A tyrosine sits at the center of the binding site on the plasmid stabilization system protein ParE from the Chryseobacterium group, on a helical surface of hydrophobic side chains bordered by acidic ones.

Target sequence: MIRVEITEEAQQDIDNIEEFLLQNWNERVLLNFYDKLENAITILESGKVFFEKYEDTKYRKFLLTKHNTMICDLRADVLYVLRIINNFQNPDDNYESISK

Starting minibinder, 79 residues: MNRAELRRRRRRKVRRYIRLVVRRKLEAKFERQGKDPYRDMSDEEFDEIVEKEVDRVMAKVDFNKAGRLKDLEKLLAKV

Here is the predicted structure of the unmutated complex.
Amino acid sequence: MIRVEITEEAQQDIDNIEEFLLQNWNERVLLNFYDKLENAITILESGKVFFEKYEDTKYRKFLLTKHNTMICDLRADVLYVLRIINNFQNPDDNYESISK
Amino acid sequence: MNRAELRRRRRRKVRRYIRLVVRRKLEAKFERQGKDPYRDMSDEEFDEIVEKEVDRVMAKVDFNKAGRLKDLEKLLAKV
């Protein structure tokens, strides 16, 4: 089993996604997002996931929903979720956010 | 944020959603009886009726299962 930690930056991403979903959609869509997030953490904790690299970086990506991807970094025995990005955003902007 | 904190966040969102649906269903139920809960009772009285039903539905939700919005919708269909 791998311990999964959600960074402060990724928590802010979750909060921003929640606000977006409530403003532009509804509570049902938000619940679906949280369901997918819970399932993703369960899968990641299993340690049985093959990670695809995020572009040419050391970071790994995990598809969360049609619209969002988790960017992760495995540090010793803890998998850190660094950011949760929009799948249709410019990759250069996402890369800069992670690098900071 | 760890797994336990994430689960608490999810529980709060589920409760909020249940409340929204329960409130609408109770409004419709009162309307079919010729009643308007916003005119015929105090806000506190209606909120108490709503919260009692929310508690009843929450007691039936299995929070150990991830991703079961369909199960929640089935519970809410019975309100």

The binder's first helix lies across this tyrosine, target Y34, and presents basic side chains to the surrounding carboxylates. All structures and outcomes here are computed rather than measured, so real binding may differ. Each trial mutates the parent, the best binder so far.

Trial 1 combines K13D and E73D. Binder K13 pairs with target E18 and rests against Y34, while binder E73, in the third helix, pairs with target R28. Predicted affinity falls. D73 keeps its salt bridge, but D13 loses its partner and lies near target E27. Charge repulsion is a plausible cause, although the mutations are not separated.

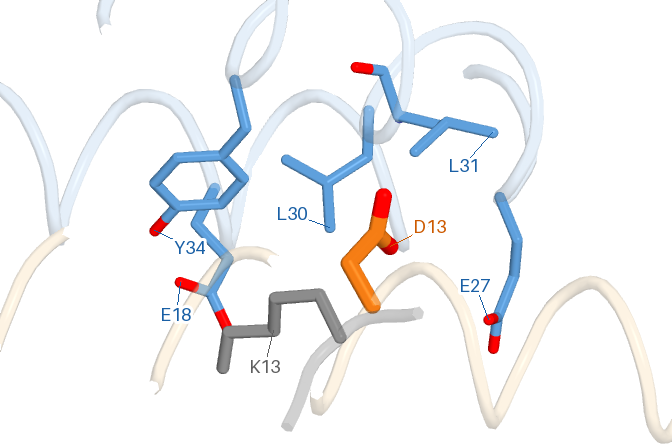
K13D beside target E18, E27 and Y34, with the old side chain gray, the new one orange and target residues blue. Here and below, any dashes link polar atoms that lie close in one sampled model; the discussion ignores those that don't recur across predictions.

Trial 2, R9N, replaces a first-helix arginine that bridges to target D15 and lies against Y34. Predicted affinity falls sharply, and the binder can no longer be placed reliably. The short, neutral asparagine probably cannot provide both the ion pair and the contact with the ring.

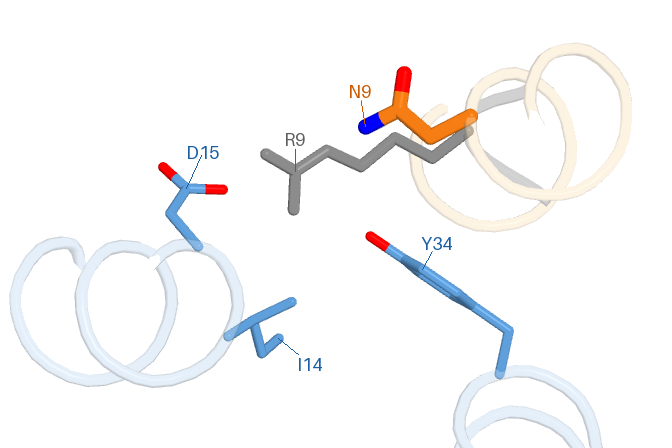
R9N overlaid on the parent's pose, with target I14, D15 and Y34.

Trial 3 makes R10K and Y17G in the same helix. R10 contacts target Y34 and D35, and Y17 covers target E27, R28 and L31. The pair is predicted to destabilize the complex greatly, and no dependable binding mode emerges. Glycine removes a broad packing surface and may weaken the helix, but the lysine could also contribute.

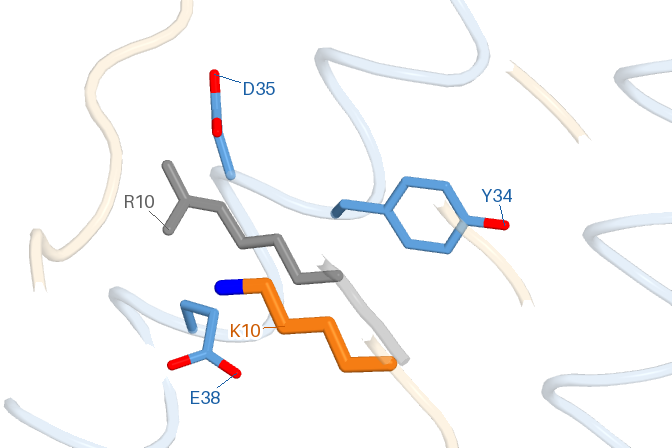
R10K with target Y34, D35 and E38.

Trial 4 pairs R16M, at a helix position bridging to target E18 and E27, with A66S, at a loop position grazing target D35 and E38. Predicted affinity is essentially unchanged, and the parent stays. M16 only brushes target E27, and S66 makes no lasting contact. A new bridge from binder R10 to target E38 may offset the lost ones.

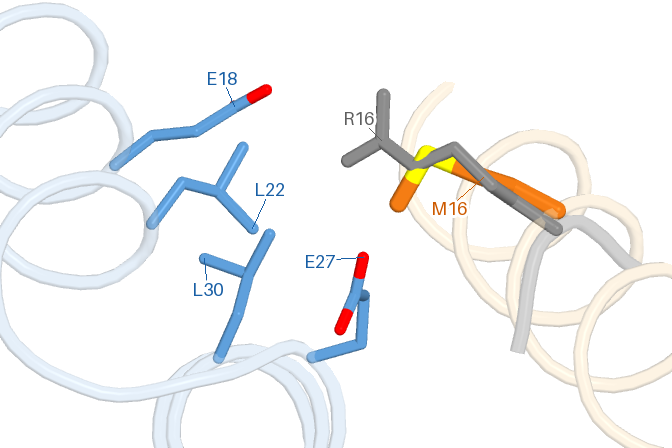
R16M with target E18, L22, E27 and L30.

Trial 5 changes the same loop alanine, at the edge of target D35 and E38, through A66P. Predicted affinity rises, and this design becomes the parent. P66 fits against target E38 and N39, binder L6 and R10 also engage E38, and binder L69 reaches target L31. Proline may stiffen the loop in a shape suited to the site.

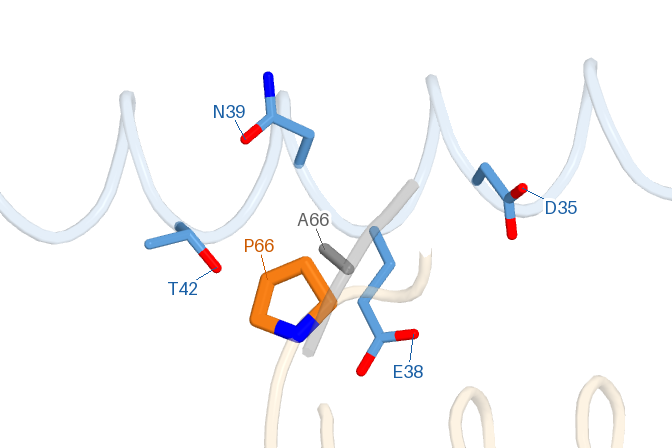
A66P with target D35, E38, N39 and T42.

Trial 6, R7W, replaces a first-helix arginine paired with target E38. The mutation is predicted to destabilize the complex strongly. W7 finds no stable contact, and binder R3 no longer lies against target I41 and T42. A bulky, uncharged ring seems poorly matched to this acidic patch.

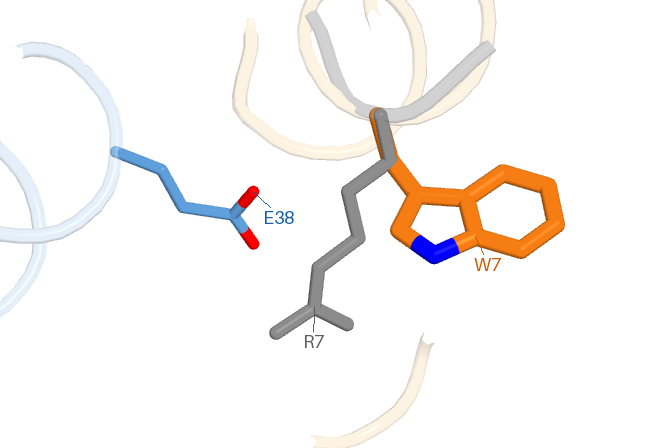
R7W with target E38.

Trial 7 introduces R3A and V14A in the first helix. R3 bridges to target E38 and E45 and contacts I41 and T42, whereas V14 skims target L31. Together they are predicted to stabilize the complex, and both are kept. A3 makes little contact, but binder R7 takes over target E45, binder L6 reaches target I41, and A14 settles against target L31. Smaller side chains may let the helix seat better, though neither mutation can be credited alone.

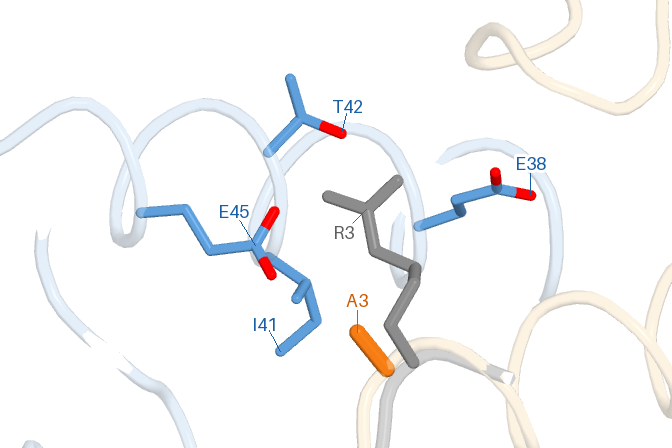
R3A with target E38, I41, T42 and E45.

Trial 8 combines R19E, at a helix position with no persistent target contact, and G67K, at a loop position lightly touching target D35. Predicted affinity rises, and both mutations pass into the parent. E19 stays off the interface. K67 lies along target D35 and E38, bridges to E38 in place of binder R10, and makes a backbone hydrogen bond to target N39. These contacts offer a likely explanation, but a contribution from E19 is not excluded.

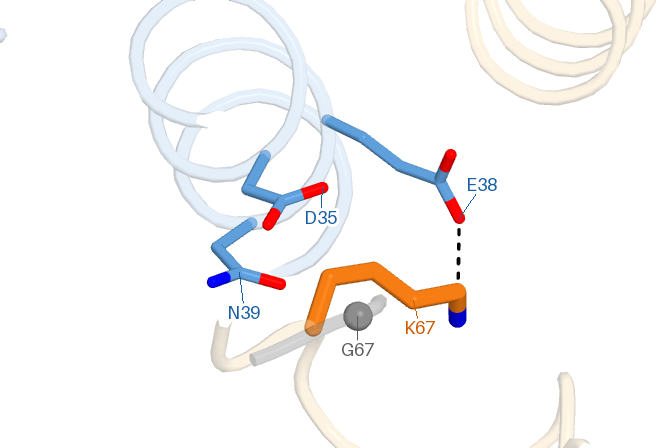
G67K with target D35, E38 and N39.

Trial 9 tests R7T, where the arginine now bridges to target E38 and E45 and hydrogen-bonds to T42. Predicted affinity falls steeply. T7 touches and hydrogen-bonds to target E38 but forms no salt bridge. Taken with R7W, this suggests that the position needs both reach and positive charge.

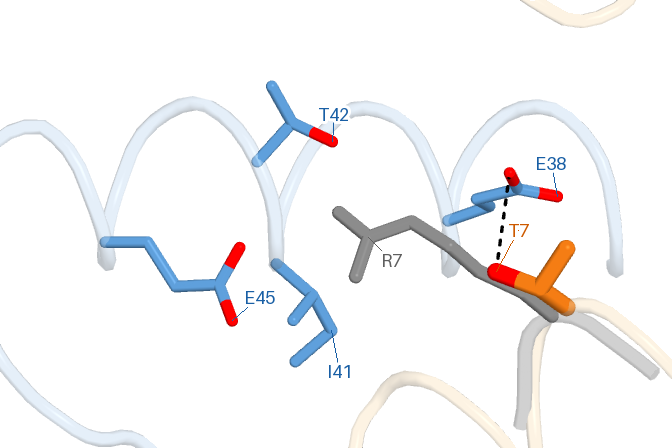
R7T with target E38, I41, T42 and E45.

Trial 10 makes A3L and K67V. A3 sits at the fringe of target V4, I41 and E45, and K67 engages target D35, E38 and N39. A large fall in predicted affinity follows. L3 packs against target E38, I41 and E45, but binder R7 loses its bonds to target T42 and E45, and V67 only grazes target D35. Crowding by leucine, loss of the lysine, or both could be responsible.

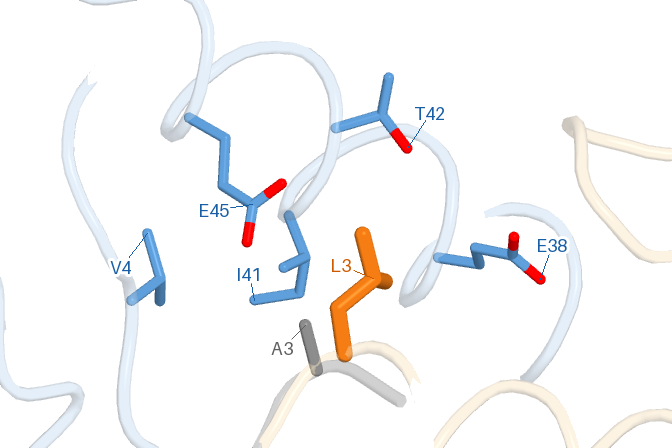
A3L with target V4, E38, I41 and E45.

Trial 11 joins Y17F, at the ring covering target E27, R28 and L31, with K67V, at the lysine paired with target E38. The combination is predicted to destabilize the complex severely. F17 keeps the tyrosine's neighbors, while V67 makes only a backbone hydrogen bond to target D35. The contacts point toward the loop, though this trial alone cannot divide the effect.

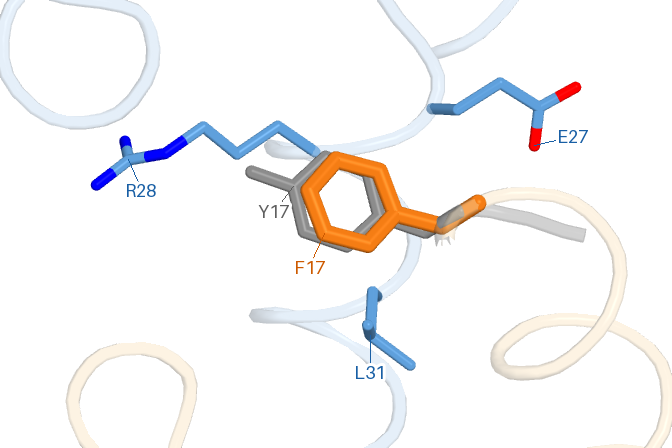
Y17F with target E27, R28 and L31.

Trial 12, R16L, alters an arginine that in this parent scarcely reaches target E27. Predicted affinity falls by a wide margin. L16 has no lasting contact, and binder K67 loses its hold on target D35 and E38. Since methionine was tolerated here in an earlier parent, alongside A66S, the local contacts do not explain so large a loss.

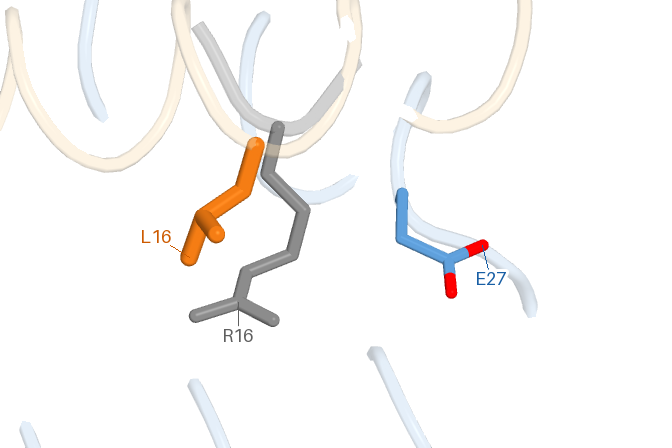
R16L with target E27.

Trial 13 combines N2T and R10I. N2, near the binder's amino terminus, brushes target V4 and E5, while R10 rests on target Y34 and pairs with D35. Predicted affinity falls markedly. T2 behaves much like the asparagine. I10 contacts target Y34 and L37, but the salt bridge is gone, and binder L6 and R9 both lose Y34. Disturbed packing around the tyrosine may outweigh the new hydrophobic contact.

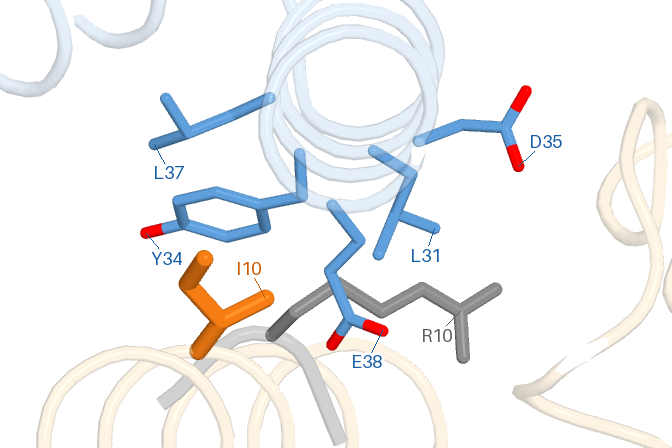
R10I with target Y34, D35 and L37.

Trial 14 makes K13A and Y17F. K13 bridges to target E18 and lies across L30 and Y34, and Y17 covers target E27, R28 and L31. These mutations are predicted to destabilize the complex greatly. F17 retains its packing and A13 touches target L30, L31 and Y34, while binder R12 picks up target E18. As with K13D, that substitute bridge appears not to make up for the lysine.

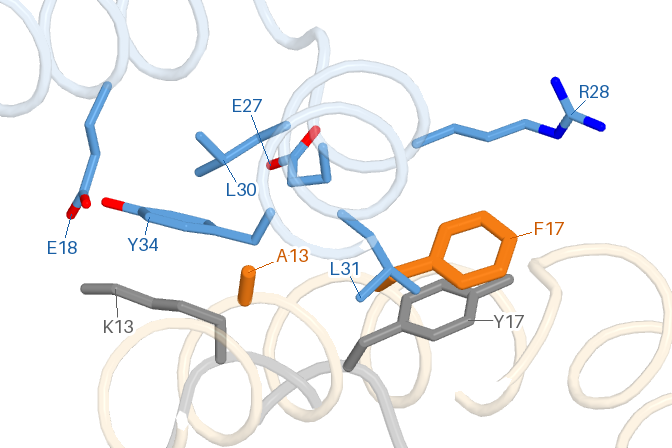
K13A and Y17F with target E18, E27, R28, L30, L31 and Y34.

Trial 15 pairs L20A, at a first-helix leucine resting on target E27, with K67V, at the lysine spanning target D35, E38 and N39. Predicted affinity falls sharply. A20 and V67 keep only marginal contact with target E27 and D35, respectively. Lost packing and the missing loop salt bridge may both contribute.

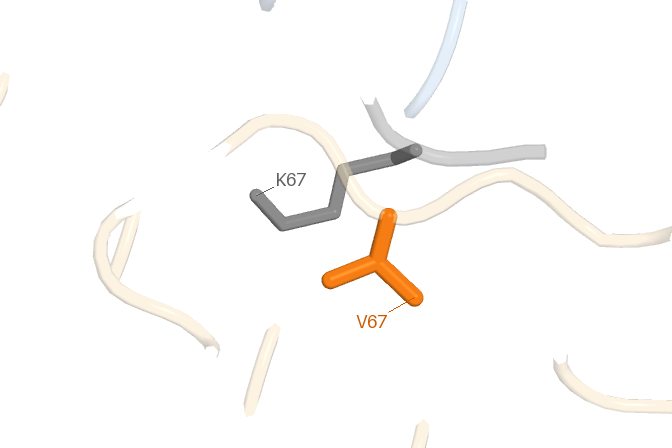
K67V with the parent overlaid on the new pose and no target residue near enough to draw.

Trial 16 applies Y17F alone, at the contact with target E27, R28 and L31. Predicted affinity falls, though less than in trials 11 and 14, implying that K67V and K13A each add a cost there. F17 touches the same residues, so the contacts do not explain the preference for tyrosine. Its hydroxyl may suit the charged surroundings.

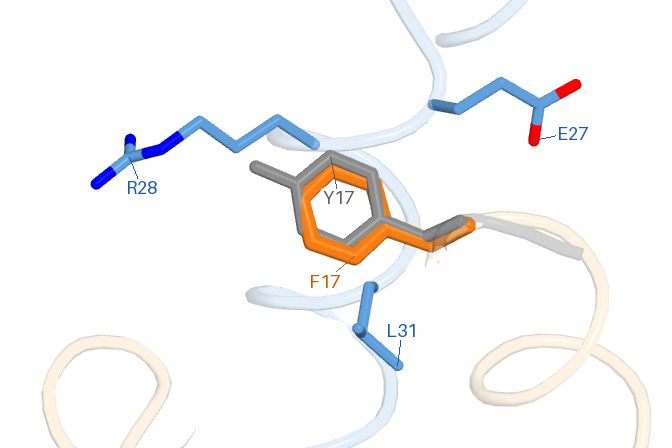
Y17F as a single mutation, with target E27, R28 and L31.

Trial 17 applies L20A alone, shortening the side chain that rests on target E27. It is predicted to destabilize the complex, but less than when combined with K67V. A20 makes no stable contact, which suggests that leucine's length is needed to reach this edge of the site.

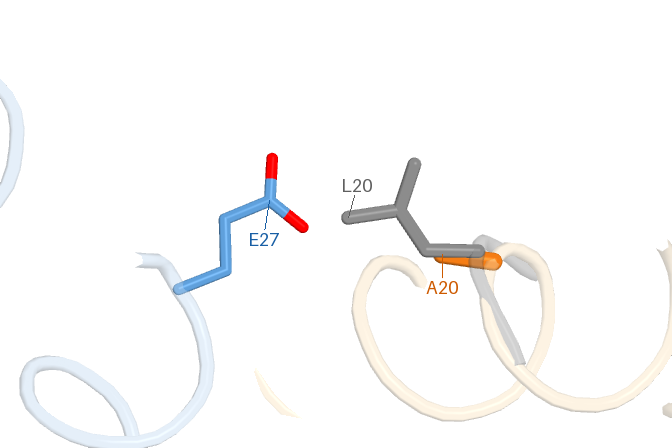
L20A with target E27.

The best design is that of trial 8, carrying R3A, V14A, R19E, A66P and G67K. Its predicted affinity is far above that of the starting design, and its interface is modelled with confidence.

Final sequence: MNAAELRRRRRRKARRYIELVVRRKLEAKFERQGKDPYRDMSDEEFDEIVEKEVDRVMAKVDFNKPKRLKDLEKLLAKV

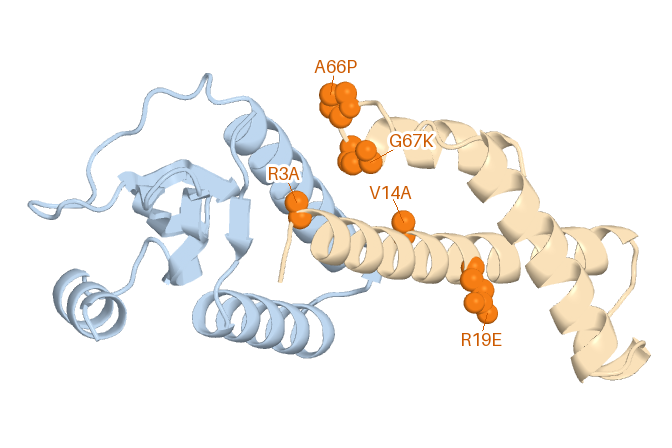
The final complex, with the target pale blue, the binder pale orange and side chains that differ from the start as orange spheres.

The predictions favor a helix that surrounds target Y34 with long basic side chains, whose aliphatic stems pack against the ring while their charged tips reach nearby acids. Binder R9, R10 and K13 do this with target D15, D35 and E18, respectively. Binder R7 pairs with target E38 and E45, and a loop carrying P66 and K67 adds another positive charge at E38. Tyrosine at binder position 17 and leucine at 20 cover the end of the site near target E27. Binder M1, L6, L69 and E73 complete the modelled interface, although none was varied alone.

Small residues at binder positions 3 and 14 are favored as a pair. The changes to avoid are replacing the central basic residues with neutral or acidic ones, placing valine at 67 or leucine at 16, and trimming Y17 or L20. In these predictions, added hydrophobic contact does not compensate for losing the central salt bridges.